# Nanobody mutations against a DUF465 domain-containing protein

The target was a DUF465 domain-containing protein from Polyangiaceae.

Target sequence (possibly one domain of the protein): MKQQVLSPRAFASIDTQEKLTLAEARHRELDARLQELGRRTYMTPDEQVEVVDLKKRKLLAKDEITSLRRNLAS

Starting nanobody, numbered sequentially along the chain: QVQLQESGGGLVQSGGSLRLSCAASRNIREMTIMGWYRQAPGNQRELVASITSGLKPRYVDSVKGRFTISRDIAENTVYLQMNSLNPEDTAVYYCKGTKVTLRGVIAYWGKGTQVTVSS

Co-folded model of the target and the binder:
Amino acid sequence: MKQQVLSPRAFASIDTQEKLTLAEARHRELDARLQELGRRTYMTPDEQVEVVDLKKRKLLAKDEITSLRRNLAS
Amino acid sequence: QVQLQESGGGLVQSGGSLRLSCAASRNIREMTIMGWYRQAPGNQRELVASITSGLKPRYVDSVKGRFTISRDIAENTVYLQMNSLNPEDTAVYYCKGTKVTLRGVIAYWGKGTQVTVSS
């Protein structure tokens, strides 16, 4: 077996850092839209459906962020 | 739609320097990440350096200490200063911009600029 030249962790770290930056930005965008909708006294039926979808997508982004941060810390 | 245009490539001797520029048609402040990628013949395109909207630069190990990425928001331009070039840096260099929206992630690519480093 030939000796490894580069650590797989080091190589994946740069790609993982970029993915984390994008996931954090996506979470912020989703949260900002939810905050905007939450300040309204009235939401249309379509906006009510949007809130449910935004909350699901925000949760998924948070799970991705948690996973990526764990990978970077190891 | 954002258009990206690279410039500054060319032929340089080993040990030399080049500065690449990537001019954007729209405000680069809207980009979550701007970056430089390179592709040598027969290889996959690979990340070289990136910089976030918060001005945090990142580099692959092979270019650390030799390359510097920076943004000029007033000129809507991202730069790659390349020092201590060697023949293994020979490639087409591409600028990439990535924007995050509520609907997803959008990537914009430039057409590339050739960098050739002779021994």
């Amino acid at each position: 077996m030939k000796q490894q030249v580069l650590s797989p962790r080091a190589f994946a770290s740069i790609d993982t850092q970029e993915k984390l930056t994008l996931a954090e930005a996506r979470h912020r965008e989703l949260d900002a839209r939810l905050q905007e909708l939450g300040r309204r006294t009235y939401m249309t039926p379509d906006e009510q459906v949007e809130v449910v979808d935004l909350k699901k997508r925000k949760l998924l982004a948070k799970d991705e962020i948690t996973s990526l941060r764990r990978n970077l810390a190891s | 739609q954002v258009q990206l245009q690279e410039s500054g490539g060319g032929l340089v001797q080993s040990g030399g320097s080049l500065r690449l520029s990537c001019a954007a048609s729209r405000n680069i402040r809207e980009m979550t990440i701007m970056g430089w990628y390179r592709q040598a013949p027969g290889n996959q395109r690979e990340l070289v350096a990136s910089i976030t909207s918060g001005l945090k630069p990142r580099y692959v190990d092979s270019v650390k200490g030799r390359f510097t990425i920076s943004r000029d928001i007033a000129e809507n331009t991202v730069y790659l200063q390349m020092n201590s070039l060697n023949p293994e840096d020979t490639a087409v260099y591409y600028c990439k911009g990535t924007k995050v929206t509520l609907r997803g992630v959008i990537a914009y690519w430039g057409k590339g600029t050739q960098v050739t480093v002779s021994s």

All structures and binding outcomes reported here were computed rather than measured.

## T52N and L102M

Introducing T52N in CDR2 and L102M in CDR3 lowered predicted binding. In the starting template, binder T52 lay against target T21, while binder L102 contacted target E29, L30 and R33 and formed a backbone hydrogen bond to R57. The mutant could not be placed reliably, and the two effects could not be separated.

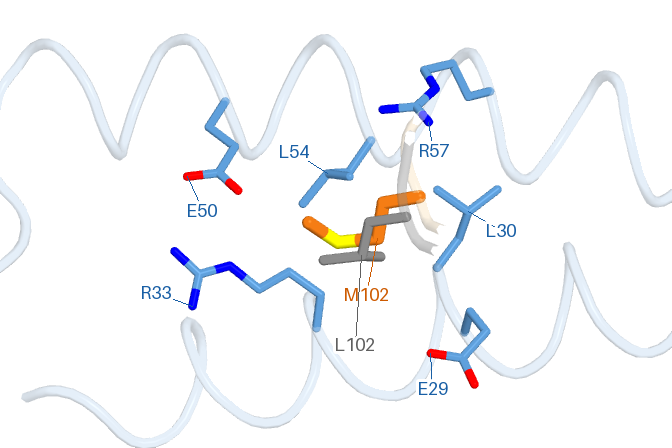
L102M near target E29, L30, R33 and R57, with the old side chain gray, the new one orange and target residues blue. Throughout, dashed lines are the polar contacts of just the one model drawn; the text goes by what most predictions agree on, which may be fewer bonds.

## V100W

For the CDR3 mutant V100W, predicted affinity fell sharply. The valine had rested against target L22, A25 and R26, whereas tryptophan yielded no dependable binding geometry. Its indole ring was probably too bulky for this helical surface.

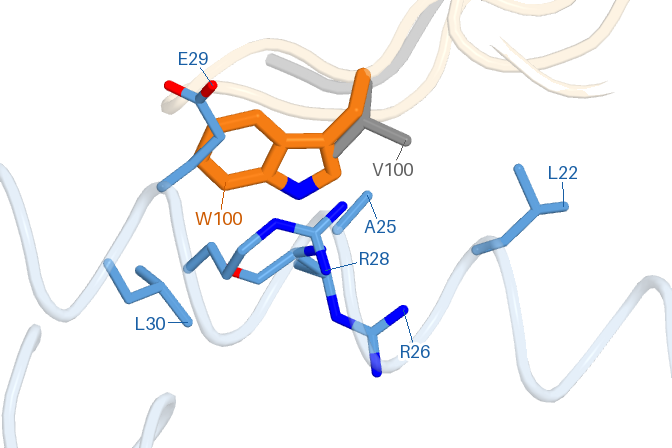
V100W laid onto the template's pose, near target L22, A25 and R26.

## K99R

Carrying K99R in CDR3, the modelled complex appeared about as stable as the template. Although the pose moved, neither side chain engaged the target consistently, so exchanging one positive residue for another probably mattered little.

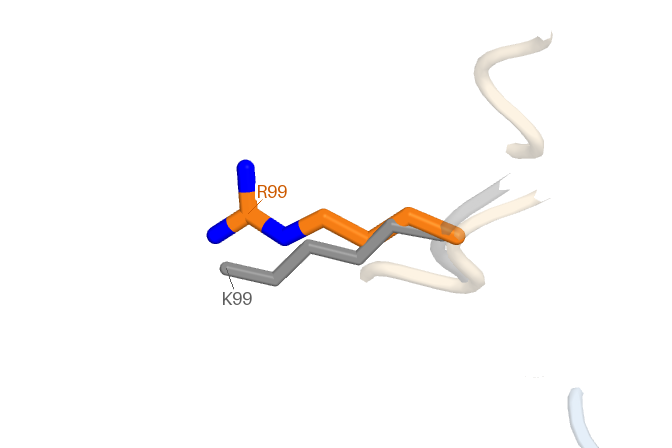
K99R, with no target residue close enough to draw.

## M31F

Introducing M31F in CDR1 left predicted binding essentially unchanged. The nanobody settled differently, but the aromatic ring, like the methionine before it, found no lasting partner on the target.

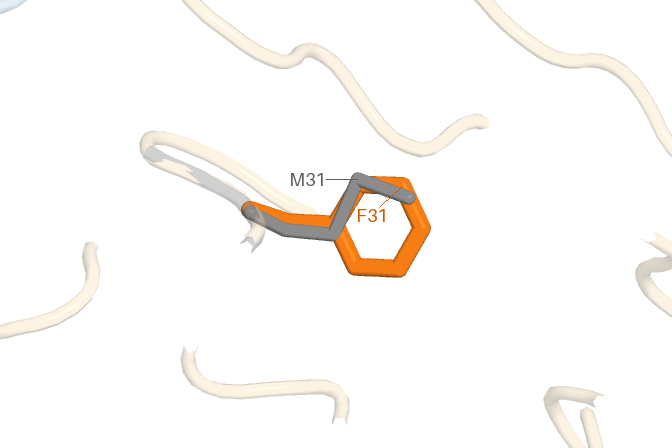
M31F, with no target residue within drawing range.

## I33T

For the CDR1 mutant I33T, predicted affinity declined. The isoleucine had covered target E18, T21 and L22, and without it the binding mode became uncertain. Threonine, smaller and more polar, likely offered too little hydrophobic surface to this patch.

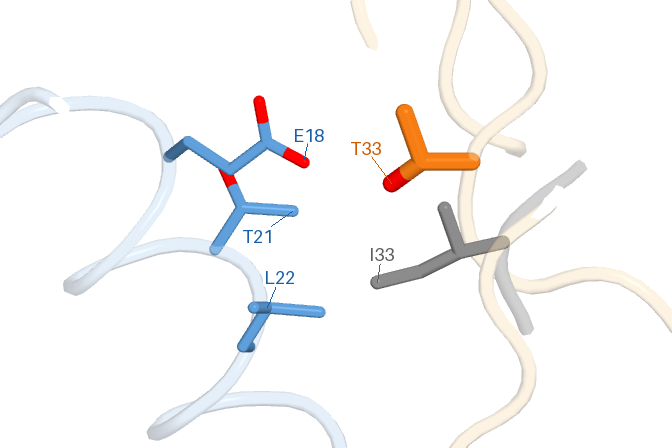
I33T near target E18, T21 and L22.

## Y59R and V100I

Carrying Y59R in CDR2 together with V100I, the modelled complex appeared far less stable than the template. Binder Y59 had only grazed target I14, whereas V100 sat against target L22, A25 and R26. No reliable arrangement emerged. Isoleucine's extra carbon may have crowded the site, but the new arginine could also have been responsible.

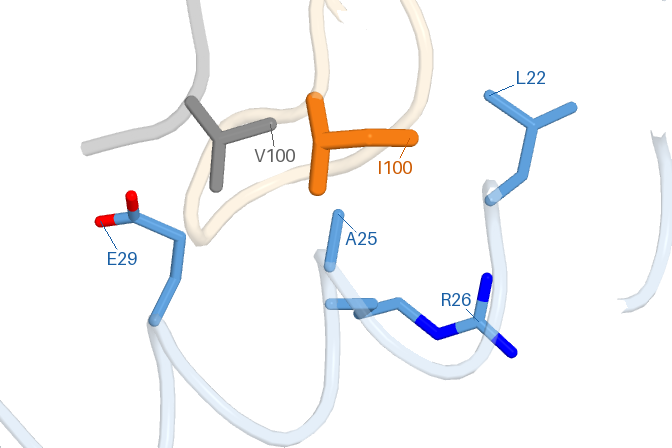
V100I near target L22, A25, R26 and E29.

## Y59F

Introducing Y59F produced no appreciable shift in predicted binding. Removing the hydroxyl ended the marginal contact with target I14, suggesting that it had contributed little.

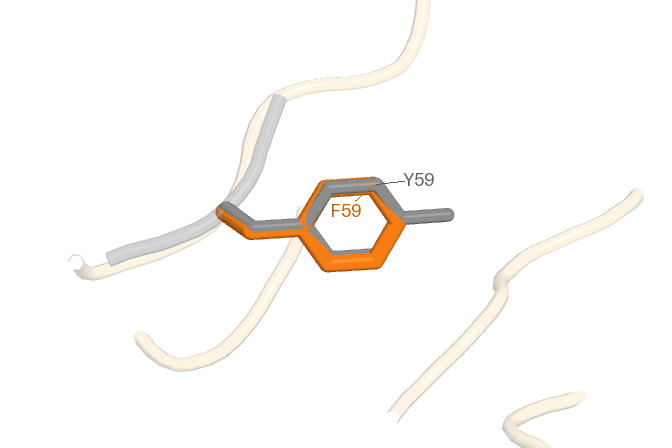
Y59F, with the template laid onto the new pose and no target residue close enough to draw.

## V100Y

For V100Y, predicted affinity dropped steeply. As with tryptophan, valine's fit against target L22, A25 and R26 gave way to an unresolved pose, again suggesting too little room for an aromatic ring.

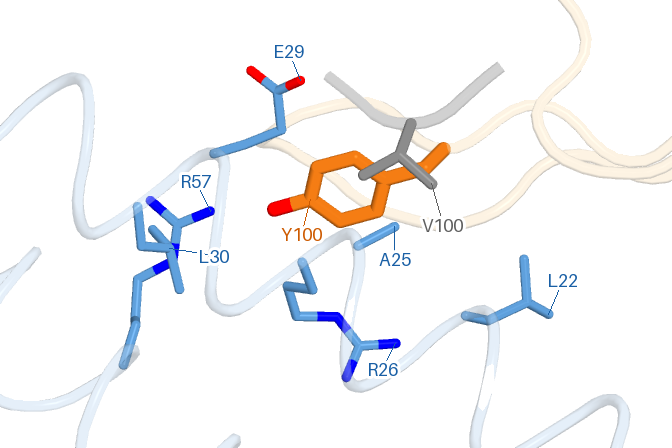
V100Y near target L22, A25, R26 and E29.

## T32V and S50Q

Carrying T32V in CDR1 and S50Q in CDR2, the modelled complex appeared more stable, and this mutant became the template. Binder T32 had contacted target L22; valine, similar in shape but nonpolar, met target A25 instead, plausibly a good match for that methyl side chain. Binder Q50, like the serine, only brushed target E18. Neither mutation could be credited individually.

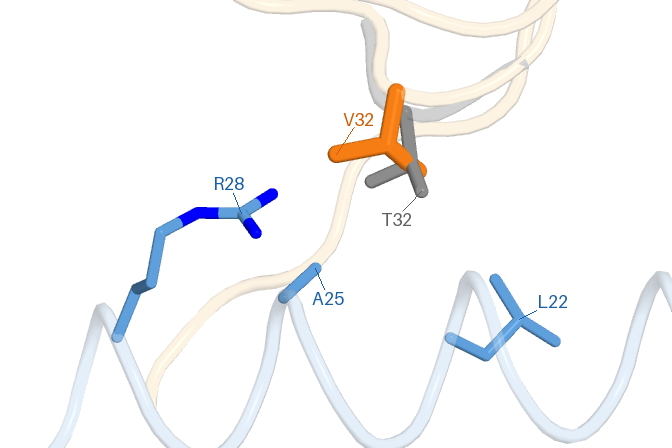
T32V near target L22, A25 and R28, with the previous template laid onto the new pose.

## Y108W

Introducing Y108W in CDR3 left predicted binding about level. The tyrosine had touched target Q3, while tryptophan held no persistent contact in a shifted pose. The Q3 contact therefore seemed dispensable.

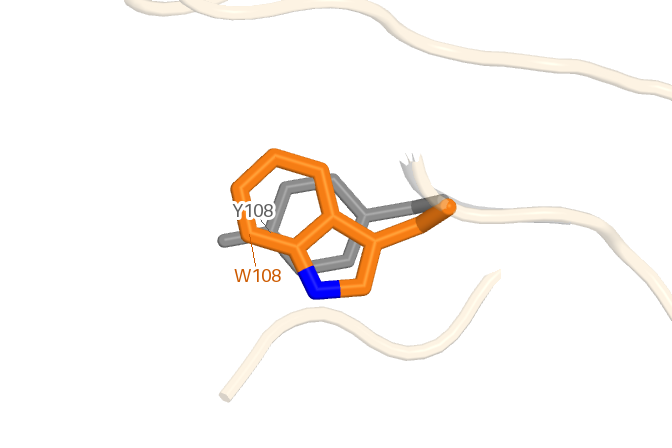
Y108W, with the template laid onto the new pose and no target residue within drawing range.

## L102M

For L102M alone, predicted affinity declined sharply. Methionine kept the contacts with target E29 and L30 and the backbone hydrogen bond to R57, but lost target R33. The flexible, unbranched chain may have filled this site less firmly than leucine.

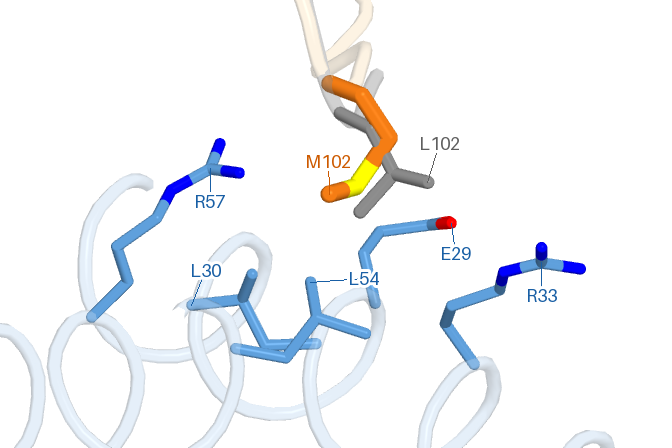
L102M near target E29, L30, R33 and R57.

## M31P

Carrying M31P, the modelled complex appeared roughly as stable as the template. The pose changed, but neither residue made sustained contact with the target, and CDR1 seemed to tolerate proline's backbone constraint.

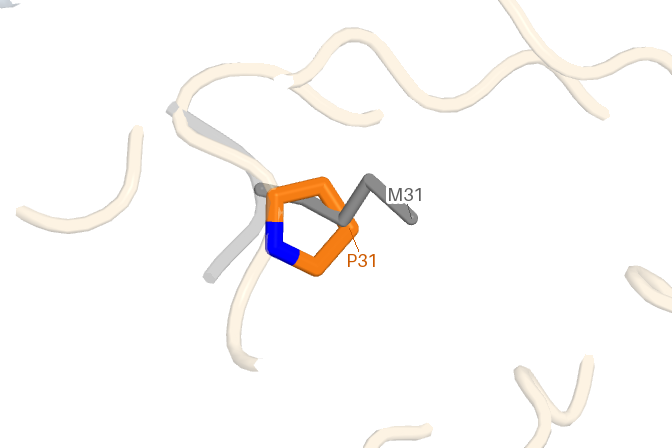
M31P, with the template laid onto the new pose and no target residue close enough to draw.

## S53D

Introducing S53D in CDR2 improved predicted binding, and the mutation was carried into the template. The pose shifted, yet neither serine nor aspartate touched the target consistently. Direct contacts at this position did not explain the gain.

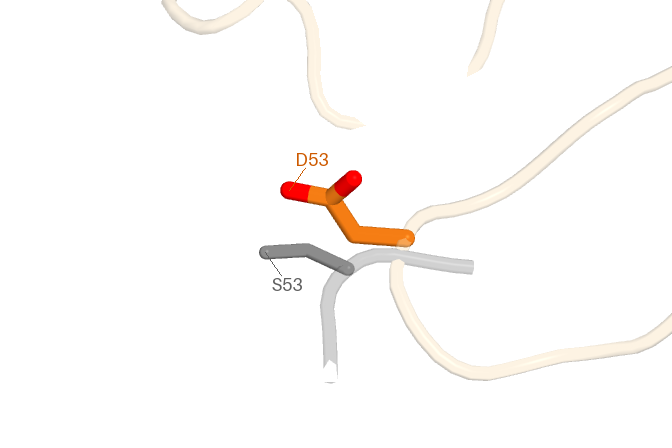
S53D, with no target residue within drawing range.

## M31F

For M31F on the updated template, predicted affinity again held steady. Neither methionine nor phenylalanine engaged the target reliably, consistent with a position outside the interface.

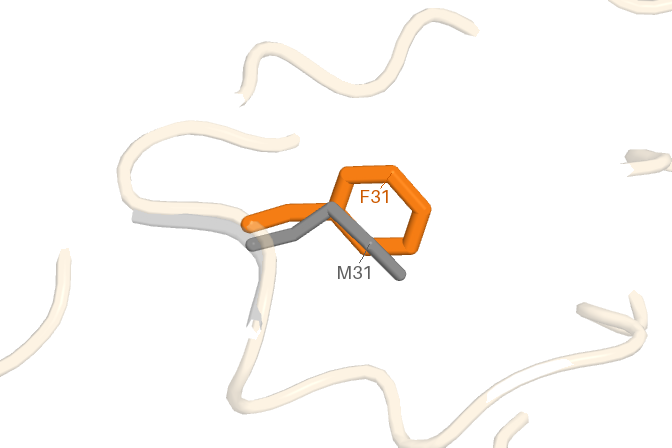
M31F, with no target residue close enough to draw.

## L102F

Carrying L102F, the modelled complex appeared more stable, making this mutant the template. Phenylalanine preserved leucine's contacts with target E29, L30 and R33 and the backbone hydrogen bond to R57. Its broad, rigid ring probably covered L30 and the aliphatic parts of the charged side chains more fully.

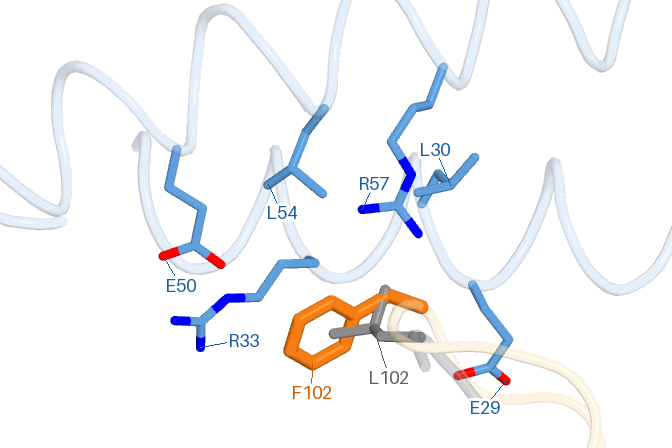
L102F near target E29, L30, R33 and R57.

## Q50S and F102T

Introducing Q50S and F102T caused a large decline in predicted binding. In the template, binder Q50 had come to hydrogen-bond with target E18, an interaction the shorter serine lacked. Threonine retained target E29, L30 and the backbone bond to R57 but, like methionine, lost R33.

As the pose moved, binder L55 left target Q17, and binder D53 gained a salt bridge to target R28 that evidently did not compensate. Either mutation, or both, could have caused the decline.

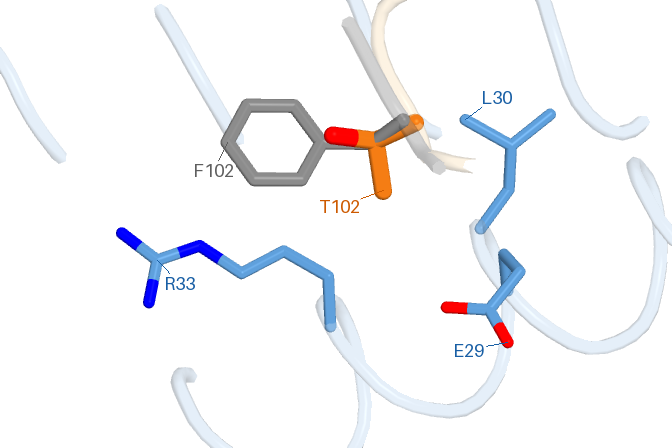
F102T near target E29, L30 and R33, with the template laid onto the new pose.

## V100R

For V100R, predicted affinity fell heavily. Valine had contacted target A25 and R26 in this template, and the mutant had no credible docking geometry. Excess size was again the likely problem, perhaps compounded by repulsion from target R26.

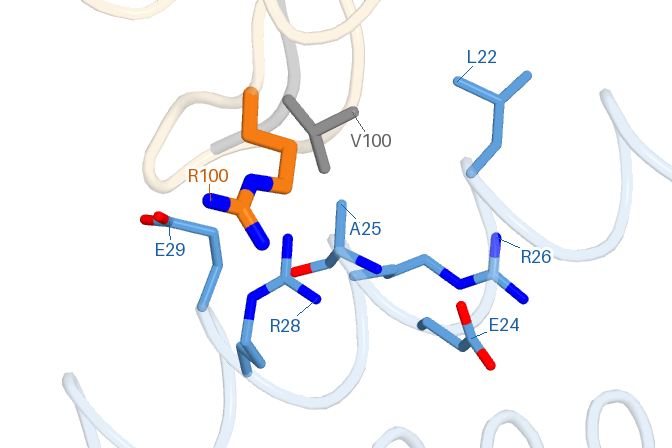
V100R laid onto the template's pose, near target A25, R26, R28 and E29.

## The final design

The best design combined T32V, S50Q, S53D and L102F. It was predicted to bind far better than the starting nanobody, with moderate confidence in the modelled interface.

Final sequence: QVQLQESGGGLVQSGGSLRLSCAASRNIREMVIMGWYRQAPGNQRELVAQITDGLKPRYVDSVKGRFTISRDIAENTVYLQMNSLNPEDTAVYYCKGTKVTFRGVIAYWGKGTQVTVSS

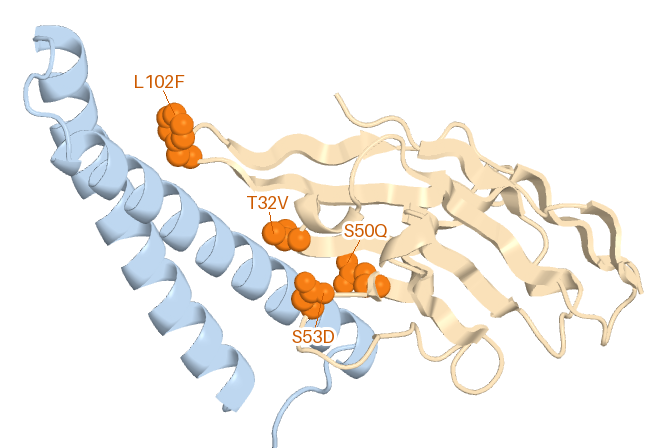
The final complex, with the target pale blue, the binder pale orange and side chains differing from the start as orange spheres.

## What the predictions favored

The predictions favored mainly hydrophobic side chains along the target's helical surface. Binder position 102 did best with phenylalanine, which covered target E29, L30 and R33 while its backbone bonded to R57. Position 100 favored compact valine against target A25 and R26, and position 33 preferred isoleucine to threonine over target E18, T21 and L22.

Binder V32 against target A25 and the Q50 amide bonded to target E18 were supported as a pair, and D53 helped for reasons that remained unclear. Binder L55 on target Q17 and binder R58 on target I14 and Q17 completed the interface but were never varied. The substitutions tried singly at binder positions 31, 59, 99 and 108 made little difference.

The models argued against bulky or long side chains at binder position 100, a small polar residue at 33, and residues at 102 that gave up contact with target R33.